Biochemist: The problem is to grip a surface where small nonpolar patches lie between charged side chains, so a binder must cover the former without stranding the latter. The target is a bacterial HicA family toxin, and the binder is a nanobody, numbered sequentially.

Target: MLAISPLNCLPENTPSPTAFTADGYSFTPELIRLLREAGCKFERPGKGDHDIWFSPITGVRFPVDHKIKSRHTANAVLKQAGLPKGF

Starting nanobody: QVKLQQSGGGLVQPGGSLRLSCAASESIYSSDVLGWYRQAPGNQRELVATILSSGTALYADSVKGRFTISRDNAKNTVYLQMNNLEPGDTAVYYCNLLRELGYGNYRNYWGQGTQVTVSS

Predicted complex (target, then binder):
């Protein structure tokens, strides 16, 4: 398991592979794929554990958590982007 | 400038079917995002179905299993097949094409709208 402490905003180790962490599955990679296919774009890092994205469908900026564990949360992000459920 | 010309609406009884068509004046790019929206009186316009740039189709829960969005690139046309229609499907339906113009800019193109009425 690769762990990052709250103070590990500084890069100090080799980039991790895409393997699962001890806390398991995330909807975020597939969500990002759907967002990109819809024309949405990463805009900037957010505070904490999320990034800020933009939807050209709605003209709205919205947060995308780095590790989404809930189908409902992933679908809520799609809704903010102006998209139907995808999960 | 893409122009979208819609056809195929009308009156239908509950349980019936309609196929909406949306013809583009220019080629539809594989990267274009295609959609069908609807708006009933007094309601906000809602996304009904979309084809993403990958070809993945997504549907509003209210129409899953009954509606199918498709495209025919040779005819520059987008379709919405609507089966088992219900009175709640009554609305003006609009097709939409979202195109990336470069440098992060996008353009939405809208059809003129077509009325679908499902009367009991």
């Amino acid at each position: 398991m690769l762990a990052i402490s709250p103070l590990n905003c500084l890069p100090e180790n080799t980039p991790s592979p895409t393997a699962f962490t001890a806390d398991g599955y995330s909807f975020t990679p597939e969500l990002i794929r759907l967002l990109r296919e819809a024309g949405c774009k990463f805009e900037r890092p957010g505070k904490g554990d999320h990034d800020i994205w933009f939807s050209p469908i709605t003209g709205v900026r919205f947060p995308v958590d780095h590790k989404i564990k809930s189908r409902h949360t992933a679908n809520a992000v799609l809704k903010q982007a102006g998209l139907p459920k995808g999960f | 400038q893409v122009k979208l010309q819609q056809s195929g609406g009308g009156l239908v009884q509950p349980g019936g079917s309609l196929r909406l068509s949306c013809a583009a004046s220019e080629s539809i790019y594989s990267s274009d995002v295609l959609g069908w929206y609807r708006q009933a009186p007094g309601n906000q316009r809602e996304l009904v179905a979309t084809i993403l740039s990958s070809g993945t189709a997504l549907y509003a829960d209210s129409v899953k299993g009954r509606f199918t969005i498709s495209r025919d690139n040779a005819k520059n046309t987008v379709y919405l097949q609507m089966n088992n229609l219900e009175p709640g499907d009554t609305a003006v339906y609009y097709c939409n094409l979202l195109r990336e113009l470069g440098y992060g800019n996008y353009r939405n193109y809208w059809g003129q709208g077509t009325q679908v009425t499902v009367s009991s």

Structural biologist: Structures and binding effects here come from computation alone, without measurement. Initially, the binder's CDR2 meets the target's helical Leu34, Glu37 and Ala38. Binder Leu47, Thr50 and Leu58 surround target Pro84, and framework Asp61 pairs with target Lys85. CDR3 reaches target Gly39 and Pro56.

Biochemist: In which direction does L58T/Y106W push predicted binding?

Structural biologist: Sharply downward. In the starting design, binder Leu58 rests on target Pro84, while binder Tyr106 touches target Pro56 and hydrogen-bonds to the Gly39 backbone. Threonine offers less nonpolar surface and tryptophan lacks the hydroxyl. Either could matter, but the variant has no reliable placement to inspect.

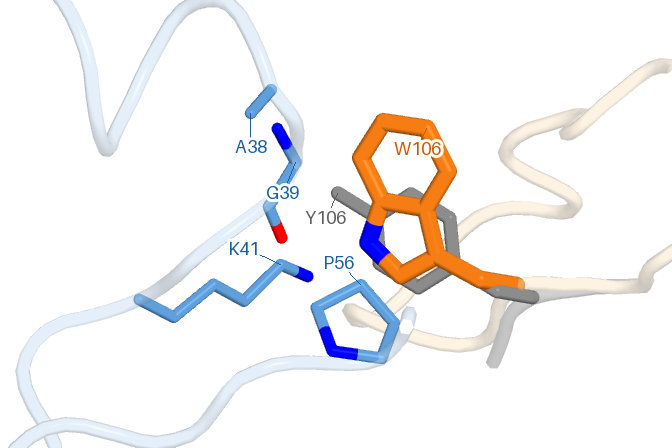
Y106W overlaid on the earlier pose near target Gly39 and Pro56, with the old side chain gray, the new orange and target residues blue. Each close-up shows one of several predicted models, with close polar atoms joined by dashes; a bond that most other predictions lack is treated as absent in the text.

Biochemist: Does the model say T50W/L98Y favours or disfavours binding?

Structural biologist: It strongly disfavours it. Binder Thr50 lies against target Pro84, and Leu98 in CDR3 only grazes target Ala38, Pro56 and Ile57. Two larger rings may crowd the interface, though the complex is too uncertain to confirm that.

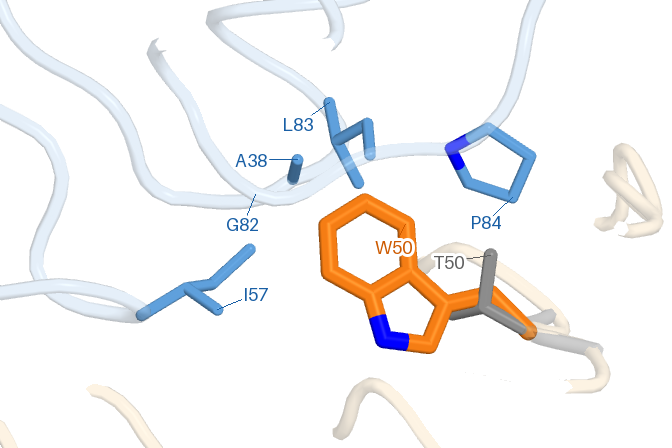
T50W overlaid on the earlier pose near target Leu83 and Pro84.

Biochemist: Is L58I/Y59I predicted to bind more tightly than the running best, still the starting design?

Structural biologist: No, far less tightly, with no dependable pose. Isoleucine branches nearer the backbone than binder Leu58 and might fit target Pro84 poorly. Binder Tyr59 scarcely reaches the target, but its ring could support the nanobody's own structure.

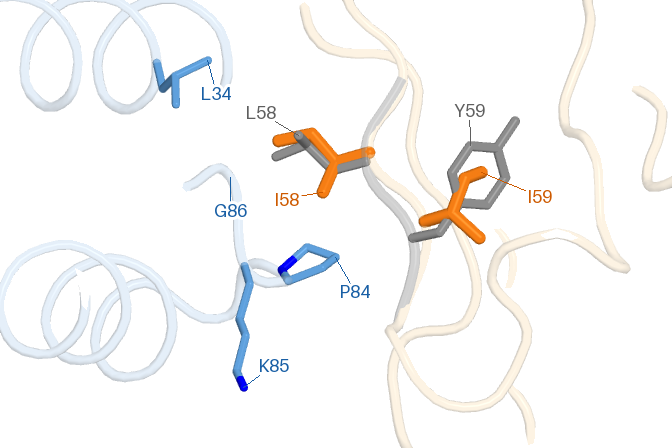
L58I/Y59I overlaid on the earlier pose near target Pro84 and Lys85.

Biochemist: Which way does L52V/L98W move computed binding?

Structural biologist: Steeply downward. Binder Leu52 covers target Leu34, Glu37 and Ala38. Valine may fall short of that helix, while tryptophan adds considerable bulk at 98. With no trustworthy pose, I cannot separate them.

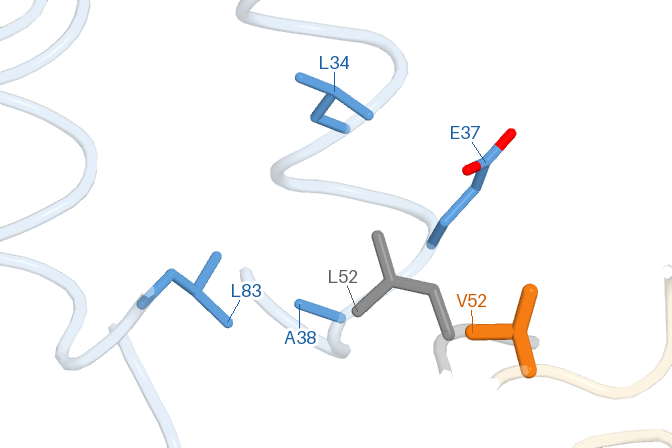
L52V overlaid on the earlier pose near target Leu34, Glu37 and Ala38.

Biochemist: Is G104D/N108S expected to help or hinder binding?

Structural biologist: It helps, and this variant becomes the running best. Binder Gly104 and Asn108 only brush target Lys41 and Pro56, respectively, and neither replacement makes a lasting contact. Aspartate might stiffen CDR3 or attract the lysine from a distance, but the contacts do not explain the gain.

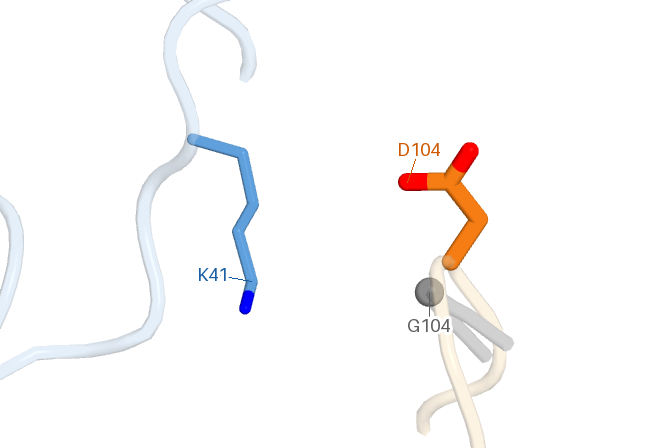
G104D near target Lys41.

Biochemist: Does L52Y/S53K tighten modelled binding over that running best?

Structural biologist: No, it loosens it greatly, and the placement becomes uncertain. Binder Ser53 hydrogen-bonds to the target Glu37 backbone through both its own backbone and its hydroxyl. Lysine gives up the hydroxyl, and tyrosine may be too large for Leu52's place against the helix.

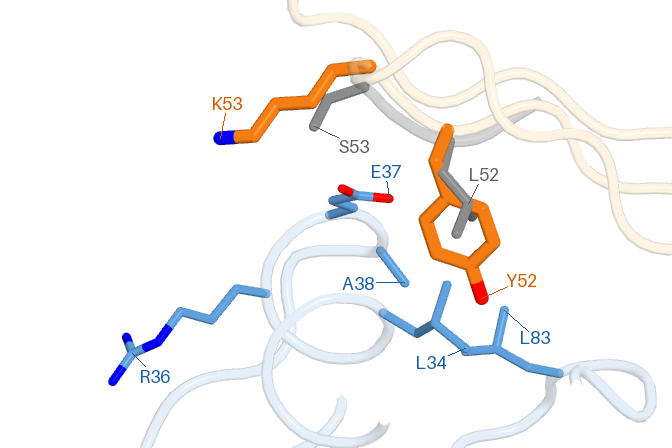
L52Y/S53K overlaid on the earlier pose near target Leu34, Glu37 and Ala38.

Biochemist: Where does S53K/Y106H take predicted binding?

Structural biologist: Upward, and both mutations are kept. Binder Lys53 retains the backbone bond and packing with target Glu37, without a salt bridge. His106 keeps target Pro56 but loses the tyrosine's contacts with Gly39 and Lys41. Fewer contacts hardly explain a gain, although lysine's charge may suit the nearby glutamate. Its acceptance here makes L52Y the likelier problem in the previous variant.

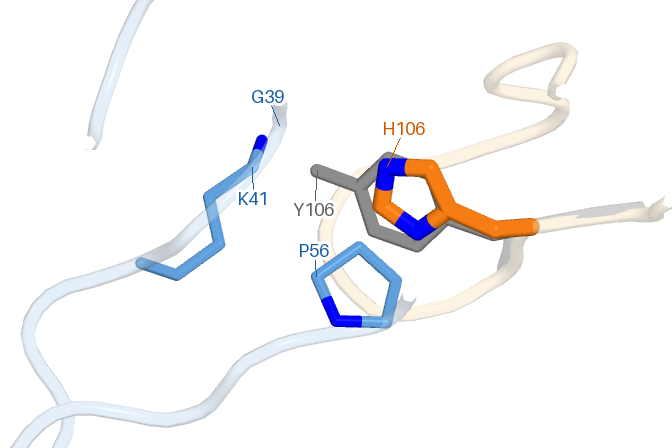
Y106H near target Gly39, Lys41 and Pro56.

Biochemist: Does L52Y/Y103E favour binding in the model?

Structural biologist: It heavily disfavours it, leaving no credible pose. In the running best, binder Tyr103 leans on target Lys41 and hydrogen-bonds to the Phe42 backbone. Glutamate complements lysine's charge but lacks the ring. Tyrosine at 52 is again suspect, though again not alone.

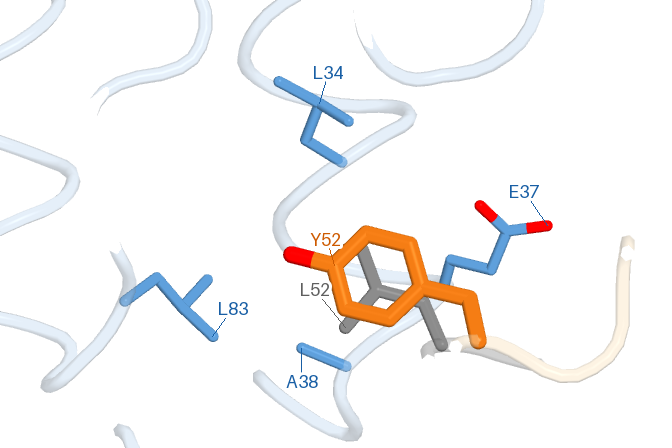
L52Y near target Leu34, Glu37 and Ala38.

Biochemist: Should we expect tighter binding from K53F/L101G?

Structural biologist: No, much weaker. Binder Phe53 keeps lysine's contacts with target Glu37, and position 101 has no persistent contact either way. Elsewhere, binder Ser54 loses packing on Glu37 and Tyr103 on target Lys41, while Leu47 gains target Leu83. Losing the positive charge could hurt, as could glycine loosening CDR3.

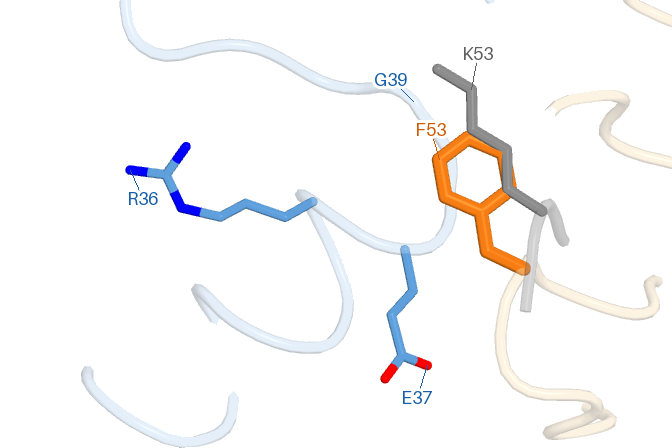
K53F near target Arg36, Glu37 and Gly39.

Biochemist: In which direction does Y59F/H106V shift computed binding?

Structural biologist: Far downward, with no secure placement. Binder Tyr59, at the fringe of target Pro84 and Lys85, loses only its hydroxyl. Binder His106 gives way to a short, branched side chain that may not reach target Pro56. Either could be responsible.

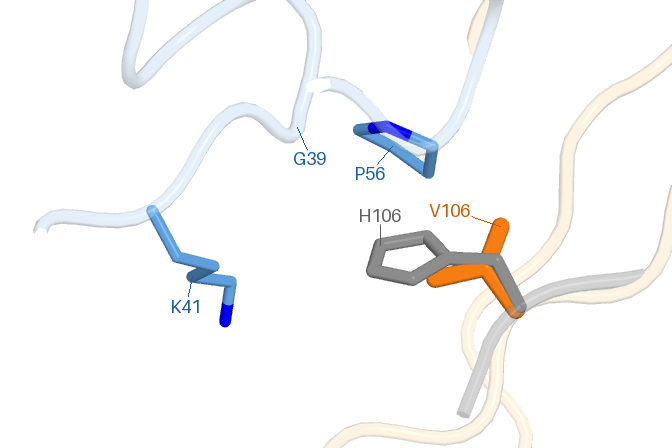
H106V overlaid on the earlier pose near target Gly39, Lys41 and Pro56.

Biochemist: Do the predictions favour or disfavour L52N/D104E?

Structural biologist: They strongly disfavour it, and the pose is unresolved. Asparagine resembles binder Leu52 in size but would bring a polar amide to target Ala38's methyl group. That seems costlier than lengthening binder Asp104, which hardly touches target Lys41, but this is inference.

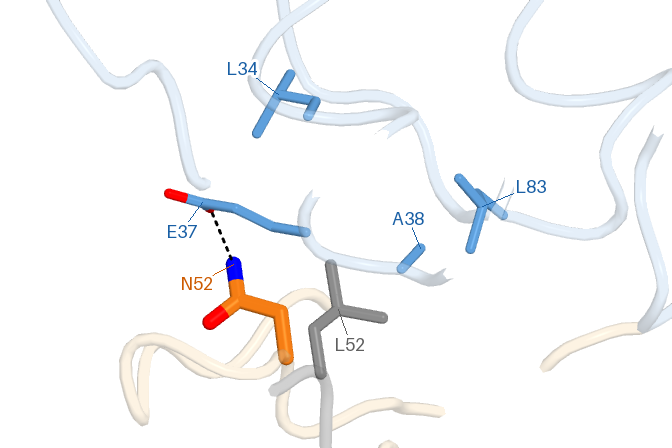
L52N near target Leu34, Glu37 and Ala38.

Biochemist: Does S54R/H106Y bind more tightly in the model?

Structural biologist: No, about as tightly, so the running best stands. Binder Tyr106 recovers target Gly39 and Lys41, while Tyr103 loses its packing on that lysine. Arg54 only skims target Glu37, and binder Thr56 supplies a hydrogen bond to it in place of Ser54's. The gains and losses may cancel.

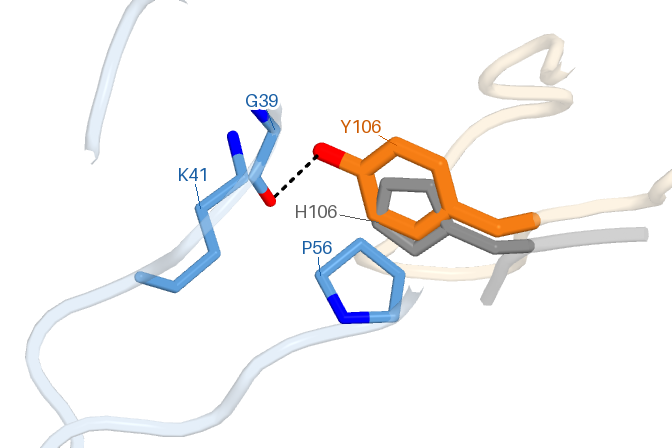
H106Y near target Gly39, Lys41 and Pro56.

Biochemist: Which way does S54L/S108H push expected binding?

Structural biologist: Upward, giving a new running best. Binder Leu54 packs against target Glu37, with Thr56 again taking over the hydrogen bonding. Unlike the detached serine, binder His108 hydrogen-bonds to the backbone of target Pro56 and Ile57, and it joins binder Leu98 against Ile57. A ring that both packs and bonds plausibly suits this loop, though the credit belongs to the pair.

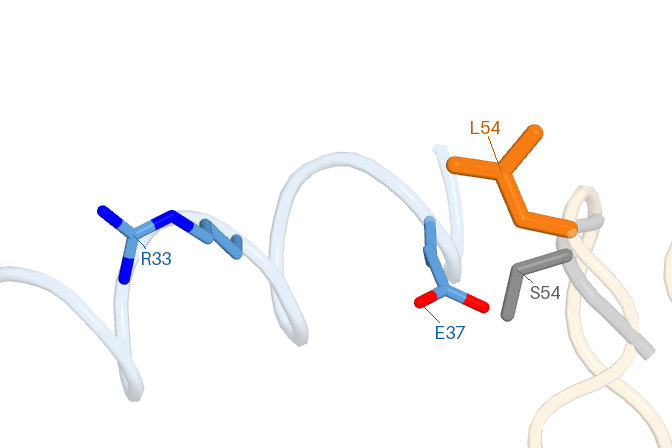
S54L near target Arg33 and Glu37.

Biochemist: Is L98F/Y103G predicted to favour binding?

Structural biologist: It disfavours it. Binder Phe98 touches target Pro56 and Ile57 as leucine does, but His108 loses its bond to the Pro56 backbone. Glycine at 103 gives up the packing on target Lys41. Both changes could weaken CDR3's hold.

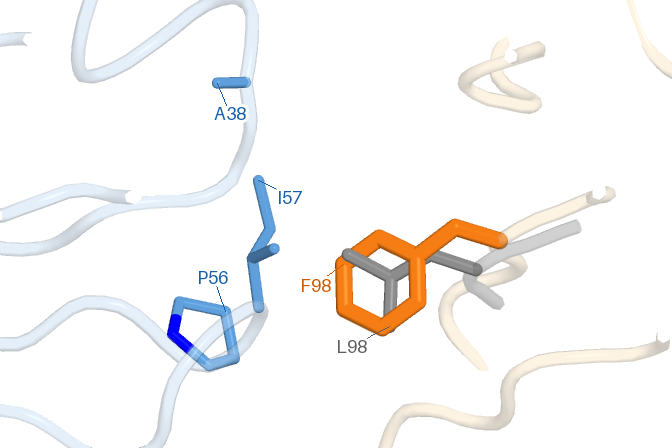
L98F near target Ala38, Pro56 and Ile57.

Biochemist: Is modelled binding tighter with L58V/Y103T?

Structural biologist: No, far weaker. Binder Val58 still touches target Pro84, but Thr50 no longer does, and Thr103 lets go of target Lys41. Binder Lys64 gains a salt bridge to target Glu12, which also comes close to the like charge of binder Asp61. Shorter side chains may let the nanobody settle less favourably.

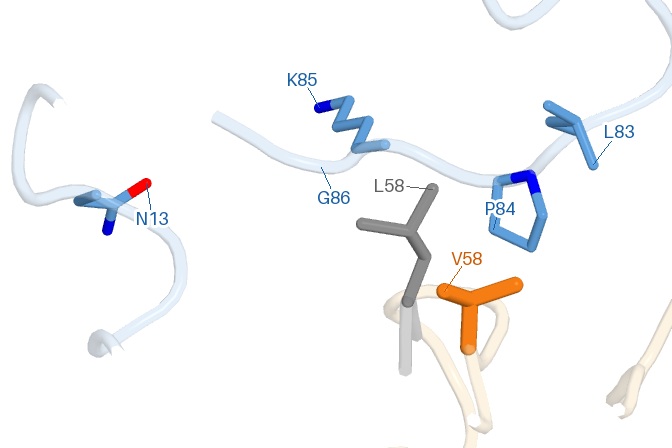
L58V near target Leu83, Pro84 and Lys85.

Biochemist: Where does K53E/L98Y send predicted binding?

Structural biologist: Steeply downward. Binder Glu53 keeps the backbone bond but puts a negative charge beside target Glu37. Tyr98 retains target Pro56 and loses Ile57, while binder His108 loses its Pro56 bond. Repulsion and crowding are both plausible, despite binder Leu47 gaining target Leu83.

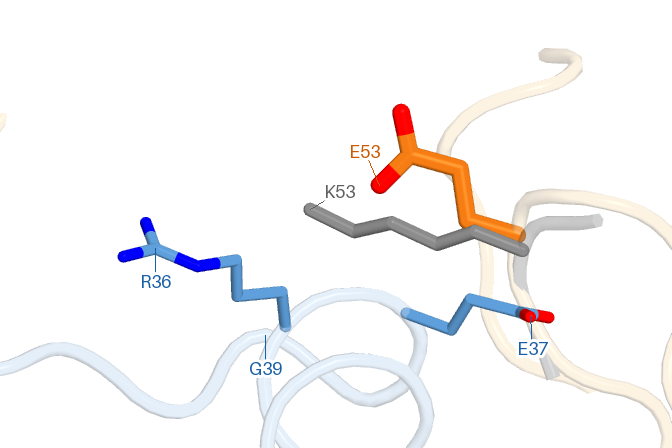
K53E near target Arg36, Glu37 and Gly39.

Biochemist: Does L52A/L54K help or hinder computed binding?

Structural biologist: It hinders it greatly, and no convincing pose emerges. Both binder leucines pack on the target helix at Glu37, with Leu52 also covering Ala38. Alanine removes most of that cover, and lysine's potential attraction to the glutamate apparently cannot compensate.

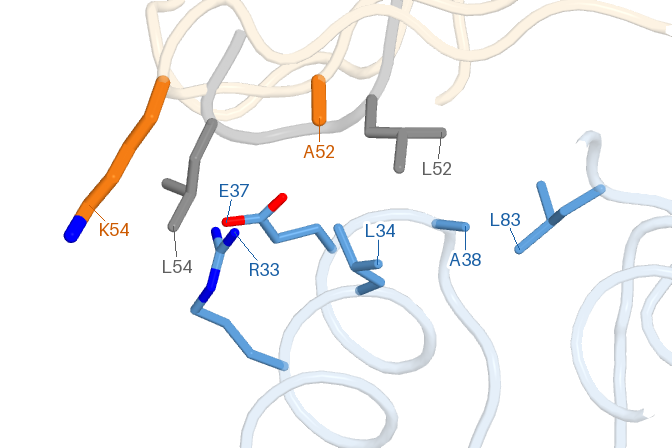
L52A/L54K near target Leu34, Glu37 and Ala38.

Biochemist: Is L52I/Y103F expected to bind more tightly than the running best?

Structural biologist: No, much less tightly. Binder Ile52 keeps target Glu37 and Ala38 and adds Leu34, while Leu47 gains target Leu83. However, binder Phe103 loses target Lys41, and His108 loses its Pro56 bond. Tyrosine's hydroxyl may help position CDR3, or isoleucine's branching may shift the fit.

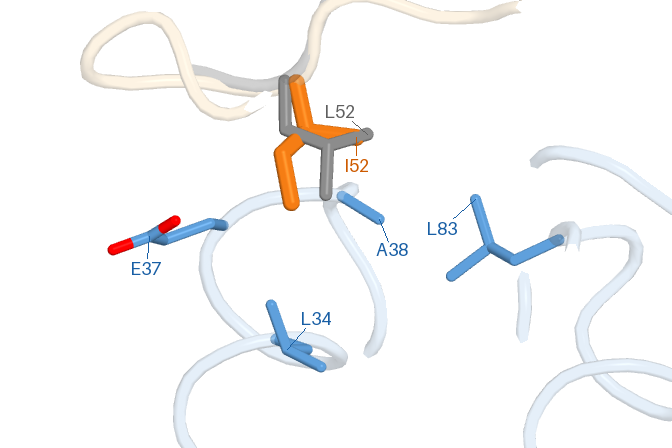
L52I near target Leu34, Glu37 and Ala38.

Biochemist: Which design comes out best overall?

Structural biologist: The one carrying S53K/S54L/G104D/Y106H/N108H. It is predicted to bind far better than the start, with a confidently modelled interface.

Final nanobody: QVKLQQSGGGLVQPGGSLRLSCAASESIYSSDVLGWYRQAPGNQRELVATILKLGTALYADSVKGRFTISRDNAKNTVYLQMNNLEPGDTAVYYCNLLRELGYDNHRHYWGQGTQVTVSS

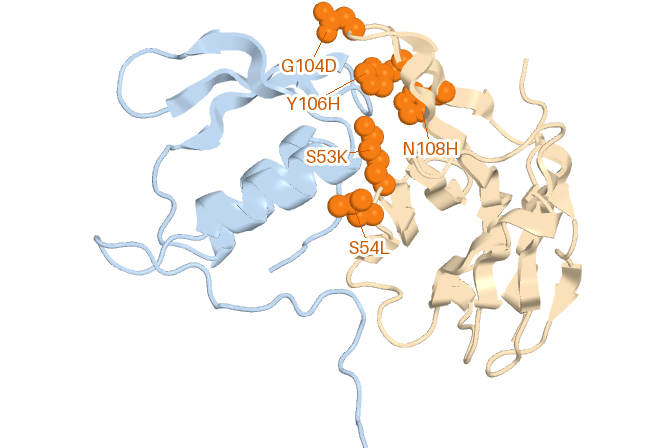
The final complex, with the target pale blue, the binder pale orange and side chains differing from the start as orange spheres.

Biochemist: What does this target want from a binder?

Structural biologist: At the target's Glu37 and Ala38, the predictions favour nonpolar cover from binder Val33, Leu52 and Leu54, a backbone bond from Lys53, and a hydrogen bond from Thr56. Target Pro84 takes packing from binder Leu47, Thr50 and Leu58. The target's lysines take acidic partners, Lys85 with binder Asp61 and Lys41 with binder Glu100, and Tyr103 also packs on Lys41. At the target's Pro56 and Ile57 loop, the favoured binder residues are Leu98, a ring at 106, and His108 bonding to exposed backbone.

Because the mutations come in pairs, individual preferences remain inferences. Still, the predictions argue against replacing binder Leu52 or Tyr103, putting aromatic rings at 98, branching near the backbone at 58, or placing an acid at 53. They favour matching shape as well as chemistry, since even variants with conservative swaps fare poorly.